Shaping a minibinder for a flavin reductase-like protein

The target, a flavin reductase-like protein from Eubacteriales: MNYDGLSKLGYGVYLVGAPDGKGGGNALLANLVMQVSSEPLMACVCIGKENLTHDQIAAAGKFNISVVGEMADMEFLQLFGFSSGRDTDKLAQTENRDYNGFPTVVQNCVALLECEVTGQTDCGASTVYFANVLSTRTLAPGKAMTSAYYHDVMEGKASQKAPAWAARYEK

The starting binder, 73 residues long: MSEKLRKKKEKFAIMFLHYLLEMPPEADEEDAKKLVRAFEEVLAAEDEEEFEKRKKKFKEAQRELTRKYYLRQ

Here is the predicted structure of the unmutated complex.
């Protein structure tokens, strides 16, 4: 199959966070986040089933979205891309605050959304979680990072060869 | 100056421009001056080692200002 058309889809860069079940939090670097409704205010996230964050969202019924800003550097992004088996440790290495009842990354992010799951849909290798957006807030001035910015300006080398763009941020 | 250093400075300046455009109008003038001075020091770096060192100092100042106006309310 020719996947070139999929590379034309535009994405942001986000950290999707959830309670870790141990009184702390976890975060996953992700692209597949979008607002799905203005009334009620709703968003969704698409999370690969192999990610610990997938199970943490399912168990907690909630998650937070930290919108990564252009101030983030490759070292920061790589922390979340290389530590998949130790997700709790990577969040503890960052500036974080409690939102929605669990520690959430605020470092290098321009906005934060607190979300409560209302439903989910099985998408084979992933799950889409639908959620009410309980609150939004600005965390810093500056522009949100896009996948285009990551590749064109930061010269990021995360592979775009995978059929699902979220997979390149799971590692 | 090398092309690699020039590109790094251009990327850095774009990020800061976007940051400044969204700074709150009520930001204290001395806070803004301090951040601009740190930015100017980064642009004045003559090699990549000095650029990275000064950028780290700038990022610390940027984070302090972010905490003051966005994270401590």
């Amino acid at each position: 199959m020719n996947y070139d058309g999929l590379s034309k889809l535009g994405y942001g860069v986000y950290l999707v966070g959830a309670p870790d079940g141990k009184g702390g939090g976890n975060a996953l670097l992700a692209n597949l986040v979008m607002q799905v409704s203005s009334e009620p205010l709703m968003a969704c996230v698409c999370i690969g089933k192999e990610n610990l964050t997938h199970d943490q969202i399912a168990a907690a019924g909630k998650f937070n979205i930290s919108v990564v800003g252009e101030m983030a550097d490759m070292e920061f992004l790589q922390l979340f891309g290389f530590s998949s088996g130790r997700d709790t440790d990577k969040l503890a290495q960052t500036e974080n605050r409690d939102y929605n009842g669990f520690p959430t990354v605020v470092q290098n992010c321009v906005a934060l959304l607190e979300c409560e799951v209302t439903g989910q849909t099985d998408c084979g290798a992933s799950t889409v979680y639908f959620a009410n957006v309980l609150s939004t807030r600005t965390l810093a001035p500056g522009k949100a990072m896009t996948s285009a910015y990551y590749h064109d300006v930061m010269e990021g080398k995360a592979s775009q060869k995978a059929p699902a763009w979220a997979a390149r941020y799971e590692k | 100056m090398s092309e690699k250093l020039r590109k790094k400075k251009e990327k850095f300046a774009i990020m800061f421009l976007h940051y400044l455009l969204e700074m709150p109008p009520e930001a204290d003038e001395e806070d803004a001056k301090k951040l601009v001075r740190a930015f100017e020091e980064v642009l004045a770096a003559e090699d990549e080692e000095e650029f990275e060192k000064r950028k780290k100092k700038f990022k610390e100042a940027q984070r302090e200002l972010t905490r003051k106006y966005y994270l401590r309310q």

The site is mostly loop. It includes the target's E70, M71 and D73, a patch around E95, R97, V106 and Q107, and the stretch from T138 to K143, with helical Y149, V153 and M154 alongside. The binder meets it with helices 1 and 3. Every structure and outcome here is computed, and no affinity has been measured. Each variant is built on the current lead, initially the starting binder, and compared with it.

1. What does M15W+H18Y+E22K do to helix 1? The binder's M15 rests against target E70 and M71, H18 hydrogen-bonds to target E70 and touches K143, and E22 lies against P141 and G142, hydrogen-bonding to the G142 backbone. Prediction: affinity decreases. The model cannot place this variant reliably. Larger rings may crowd the site, and lysine may be unwelcome near target K143, but the effects cannot be separated.

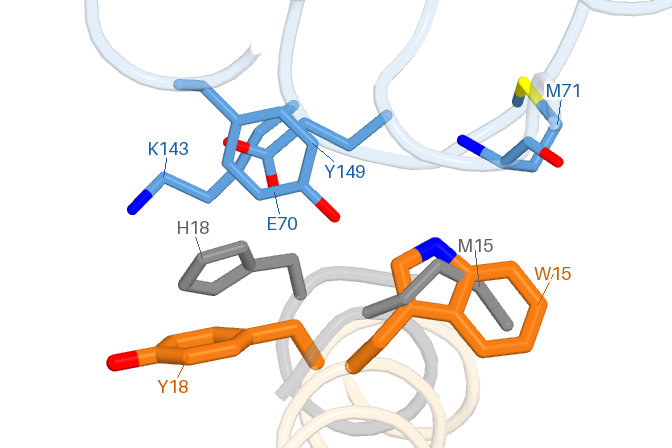
M15W+H18Y beside target E70, M71, K143 and Y149, with old side chains in gray, new ones in orange and target residues in blue. These views use one predicted model apiece and draw its polar contacts as dashes; the text follows the consensus of the predictions, so the two can differ.

2. How does E22A+Y70R fare? Binder E22 holds the target's G142 backbone, while binder Y70, on helix 3, lies along target T138, L139, A140 and P141. Prediction: this is a poorer binder, with no dependable placement. Alanine has no side-chain hydrogen bond to offer, and arginine puts a charge where a ring covered a largely nonpolar stretch. Either could be responsible.

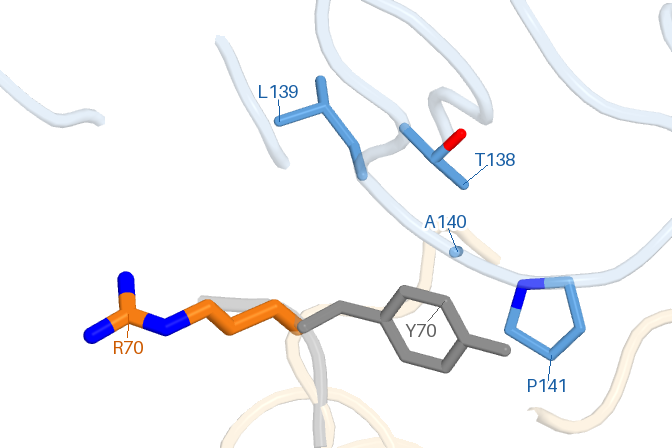
Y70R with target T138, L139, A140 and P141, the variant overlaid on the earlier design's pose.

3. What about K11L+Y19T+Y70F? Binder K11 touches target V153, Y19 sits against P141, and binder Y70 covers T138 through P141. Prediction: the changes impair binding, and the model leaves the arrangement uncertain. Phenylalanine keeps the ring at 70, so suspicion might fall on the shorter side chains at 11 and 19, though the lost hydroxyl at 70 could matter too.

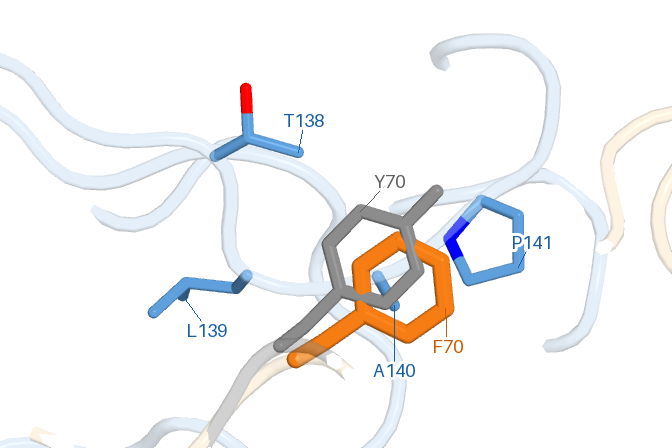
Y70F beside target T138, L139, A140 and P141.

4. Where does Y19F+T66I take the design? Binder Y19 contacts target P141, and T66, on helix 3, contacts A140. Prediction: affinity increases greatly, and this variant becomes the current lead. Both new residues keep the same partners. Elsewhere, binder K11 gains contact with target Y149 and R63 loses contact with Q107. Each change gives up a hydroxyl, which probably suits nonpolar proline and alanine neighbors because burying an unpaired polar group is costly. The credit belongs to the pair.

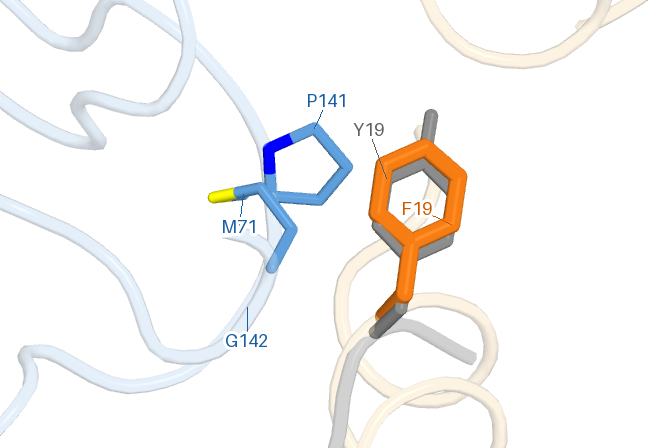
Y19F with target M71, P141 and G142.

5. What follows from F19H+E22R+Q73K? Binder F19 and E22 both meet target P141, E22 also bonds to G142, and the terminal Q73 only grazes R97. Prediction: binding weakens sharply, and no trustworthy complex emerges. Histidine makes the proline's partner more polar, while the added positive charges may be repelled by target K143 and R97.

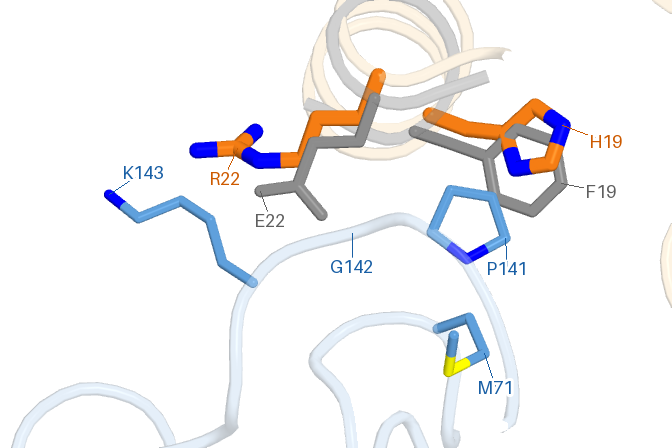
E22R+F19H with target M71, P141, G142 and K143.

6. How does the site respond to K11Y+F19Y+E22L? Binder K11 lies against target Y149 and V153, F19 against P141, and E22 against P141 and G142. Prediction: this variant is far less likely to bind, and the model cannot settle on its position. Leucine cannot make the side-chain hydrogen bond to G142, and the hydroxyl returns at 19. Both are plausible costs, as is a bulky ring at 11.

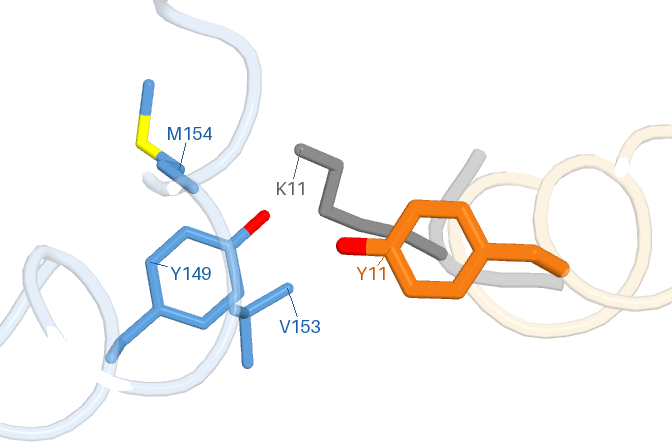
K11Y beside target Y149, V153 and M154.

7. What is the effect of M15I+E22K+R63E? Binder M15 touches target E70 and M71, E22 bonds to G142, and R63, on helix 3, forms a salt bridge with E95. Prediction: affinity decreases steeply, with no reliable docking. Glutamate at 63 would face another acid, lysine cannot accept a hydrogen bond, and branched isoleucine may fit less easily than flexible methionine. No single cause is isolated.

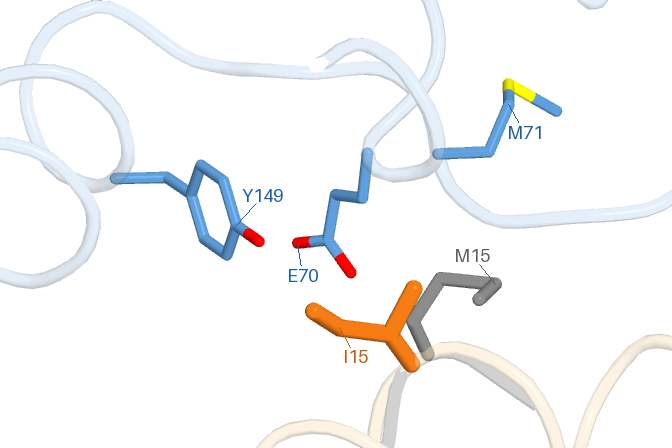
M15I with target E70, M71 and Y149.

8. Does R72D matter? Binder R72, in the loop after helix 3, makes no lasting contact with the target. Prediction: the change strengthens binding and is carried into the current lead. D72 forms a salt bridge with target R97. As this is the only change, the likely explanation is that an attractive charge has replaced a repulsive one at the rim of the site.

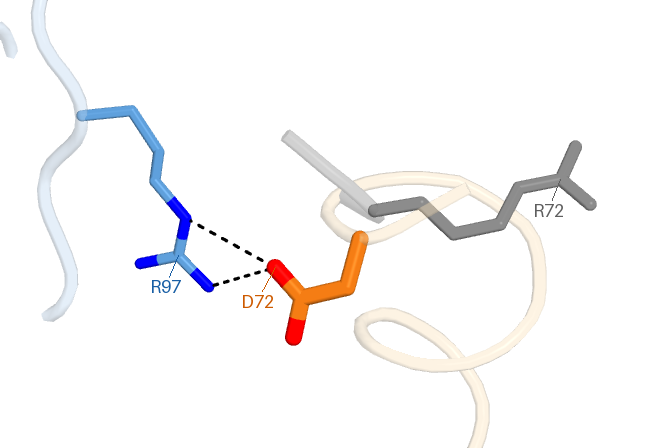
R72D and target R97.

9. What comes of K11R+I14Q+A27V? In the current lead, binder K11 touches target Y149, V153 and M154, while I14 in helix 1 and A27 in a loop have no persistent target partners. Prediction: this is a better binder, and it becomes the current lead. R11 keeps the same neighbors, Q14 and V27 stay out of steady contact, and binder L71 now touches target R97. Arginine's broad, flat tip may cover the helical patch better, but its share of the gain is unknown.

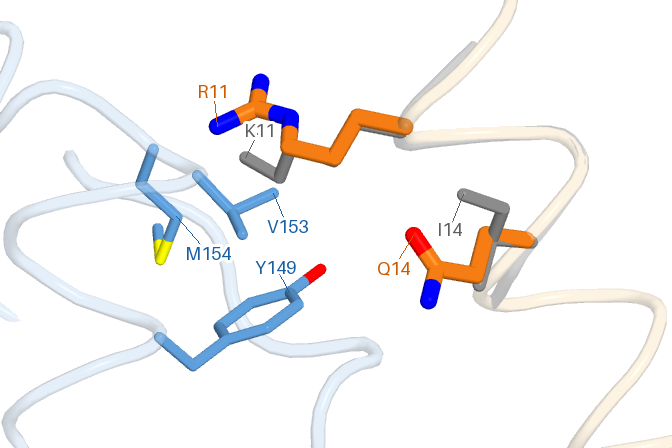
K11R+I14Q with target Y149, V153 and M154.

10. And L21E+M23L+A38L? Binder M23, in a loop, just brushes target P141, whereas L21 in helix 1 and A38 in helix 2 make no steady target contact. Prediction: binding improves, and all three changes join the current lead. L23 still only brushes P141, E21 and L38 find no lasting partners, and binder L71 loses its contact with target R97. The contacts do not explain the gain.

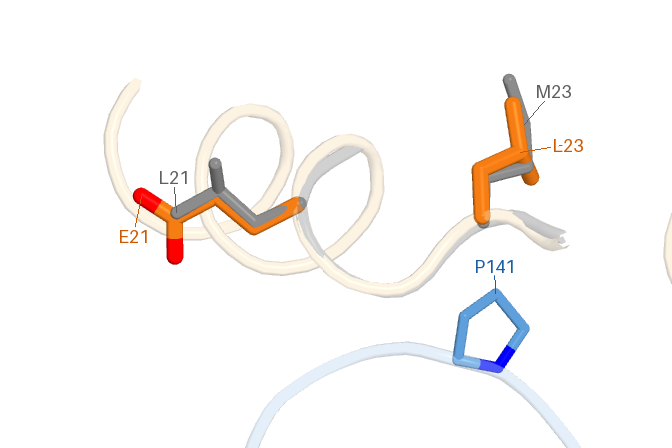
M23L+L21E with target P141.

11. What happens with F19L? Binder F19 sets its ring against target P141. Prediction: affinity decreases. L19 still touches P141, so simply making a hydrophobic contact seems insufficient. Aromatic faces often stack well on proline rings, and the smaller leucine probably covers this one less well.

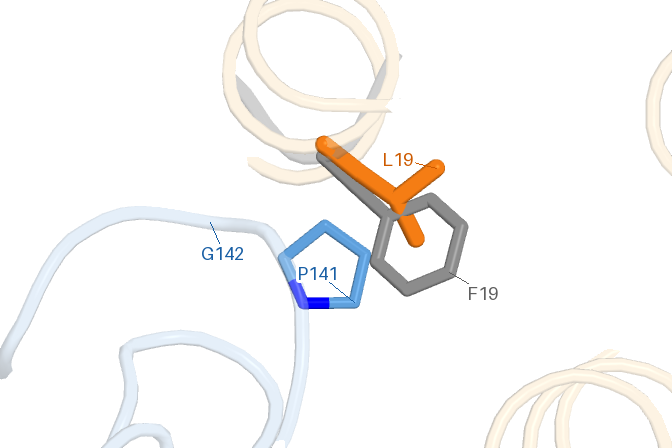
F19L beside target P141 and G142.

12. How does E22Q+R63F+Y70Q compare? Binder E22 bonds to target G142, R63 pairs with E95 and again touches Q107, and binder Y70 spans T138 through P141. Prediction: this variant is a much poorer binder, and its placement is unresolved. Losing the broad ring at 70 is a plausible cause, though two charges vanish at the same time.

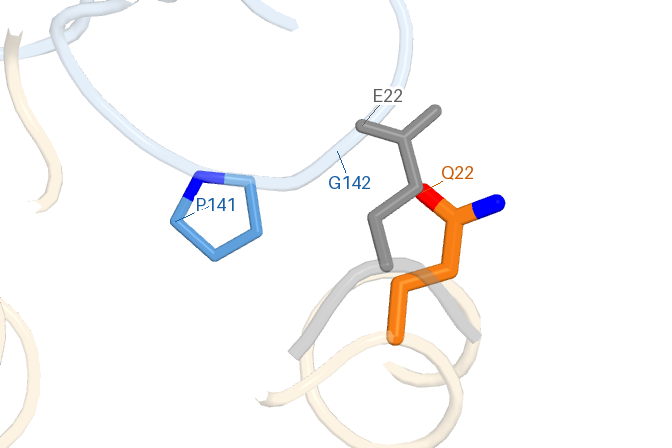
E22Q with target P141 and G142, the variant superimposed on the earlier design's pose.

13. What does E22Q+R67M bring? Binder E22 contacts target P141 and bonds to G142. R67, on helix 3, lies against target E95 and forms a salt bridge with it, but also sits near the like-charged R97. Prediction: the pair weakens binding. Q22 keeps glutamate's contacts, including the hydrogen bond. M67 still touches E95 but has neither the bridge nor the repulsion. The bridge may be worth more than the repulsion costs, although the lost charge at 22 could also contribute.

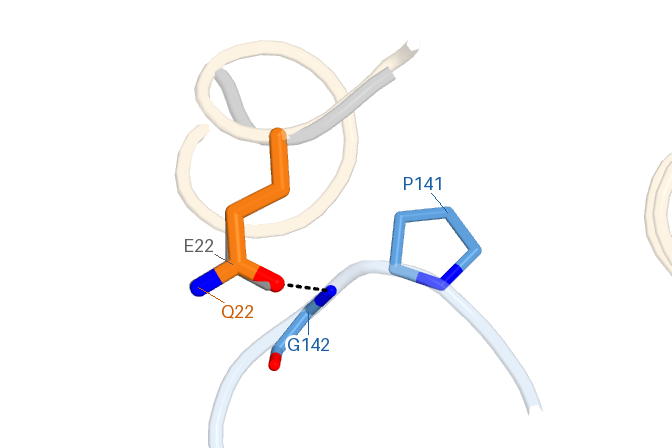
E22Q beside target P141 and G142.

14. What about R63M alone? Binder R63 forms a salt bridge with target E95 and touches Q107. Prediction: affinity is about the same, and the current lead keeps arginine. M63 rests against E95, while binder K59 trades its salt bridge with target D73 for a hydrogen bond to N108. The bridge from 63 appears dispensable, perhaps because R67 also pairs with E95 or because the new contacts compensate.

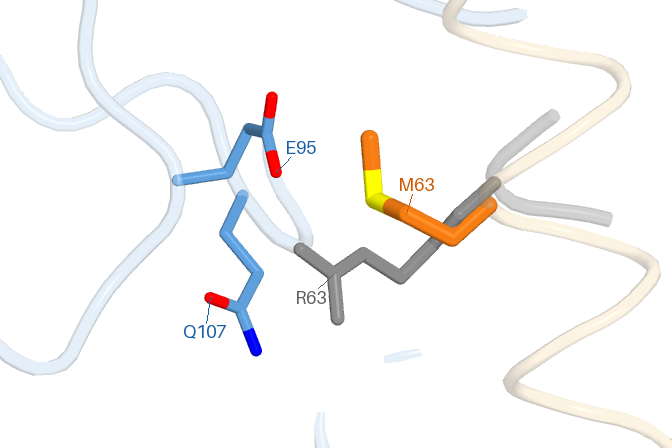
R63M with target E95 and Q107.

15. What does D72R do in this setting? Binder D72 forms a salt bridge with target R97. Prediction: the variant is less likely to bind. The restored arginine has no steady target contact. This mirrors variant 8 and supports the inference that R97 favors an acidic neighbor.

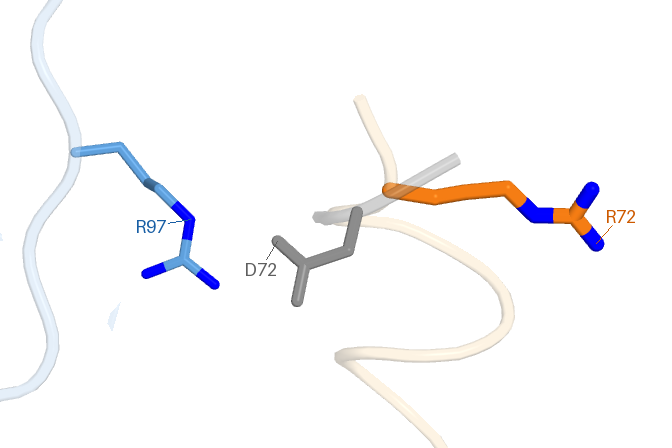
D72R and target R97.

The best design overall is variant 10, a far better predicted binder than the start, with a confidently modelled interface. It carries K11R+I14Q+Y19F+L21E+M23L+A27V+A38L+T66I+R72D.

Its sequence: MSEKLRKKKERFAQMFLHFLEELPPEVDEEDAKKLVRLFEEVLAAEDEEEFEKRKKKFKEAQRELIRKYYLDQ

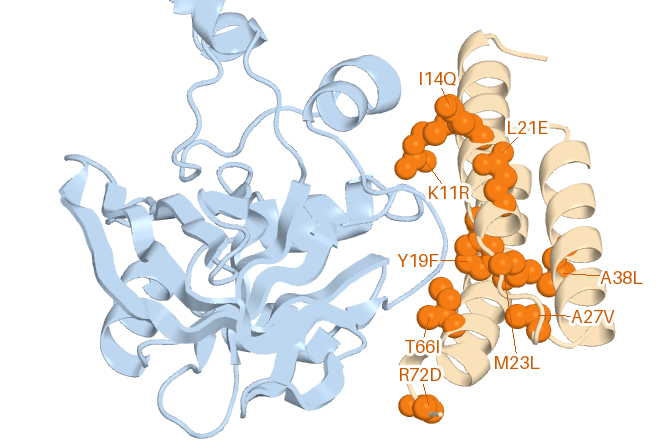
The whole final complex, with the target in pale blue, the binder in pale orange and side chains that differ from the start as orange spheres.

What does this target want? The predictions favor nonpolar cover for its T138 to P141 stretch, supplied by binder F19, I66 and Y70, with L71 reaching target L139 and V106. At 19 they prefer phenylalanine to leucine. Along helix 1, they favor keeping a long side chain such as R11 against the target's helical patch, M15 against target M71, and the hydrogen bonds from H18 to target E70 and from E22 to the G142 backbone.

Among the charges, the predictions favor aspartate at binder 72 for target R97 and, less certainly, arginine at 67 for E95. Binder K59 pairs with target D73, and position 63 accepts either arginine or methionine. They argue against arginine at 72 and, more tentatively, an acid at 63 or polar replacements for F19. Binder E22 and Y70 are best left in place: every variant that replaces either is a poorer predicted binder, though neither is ever changed alone.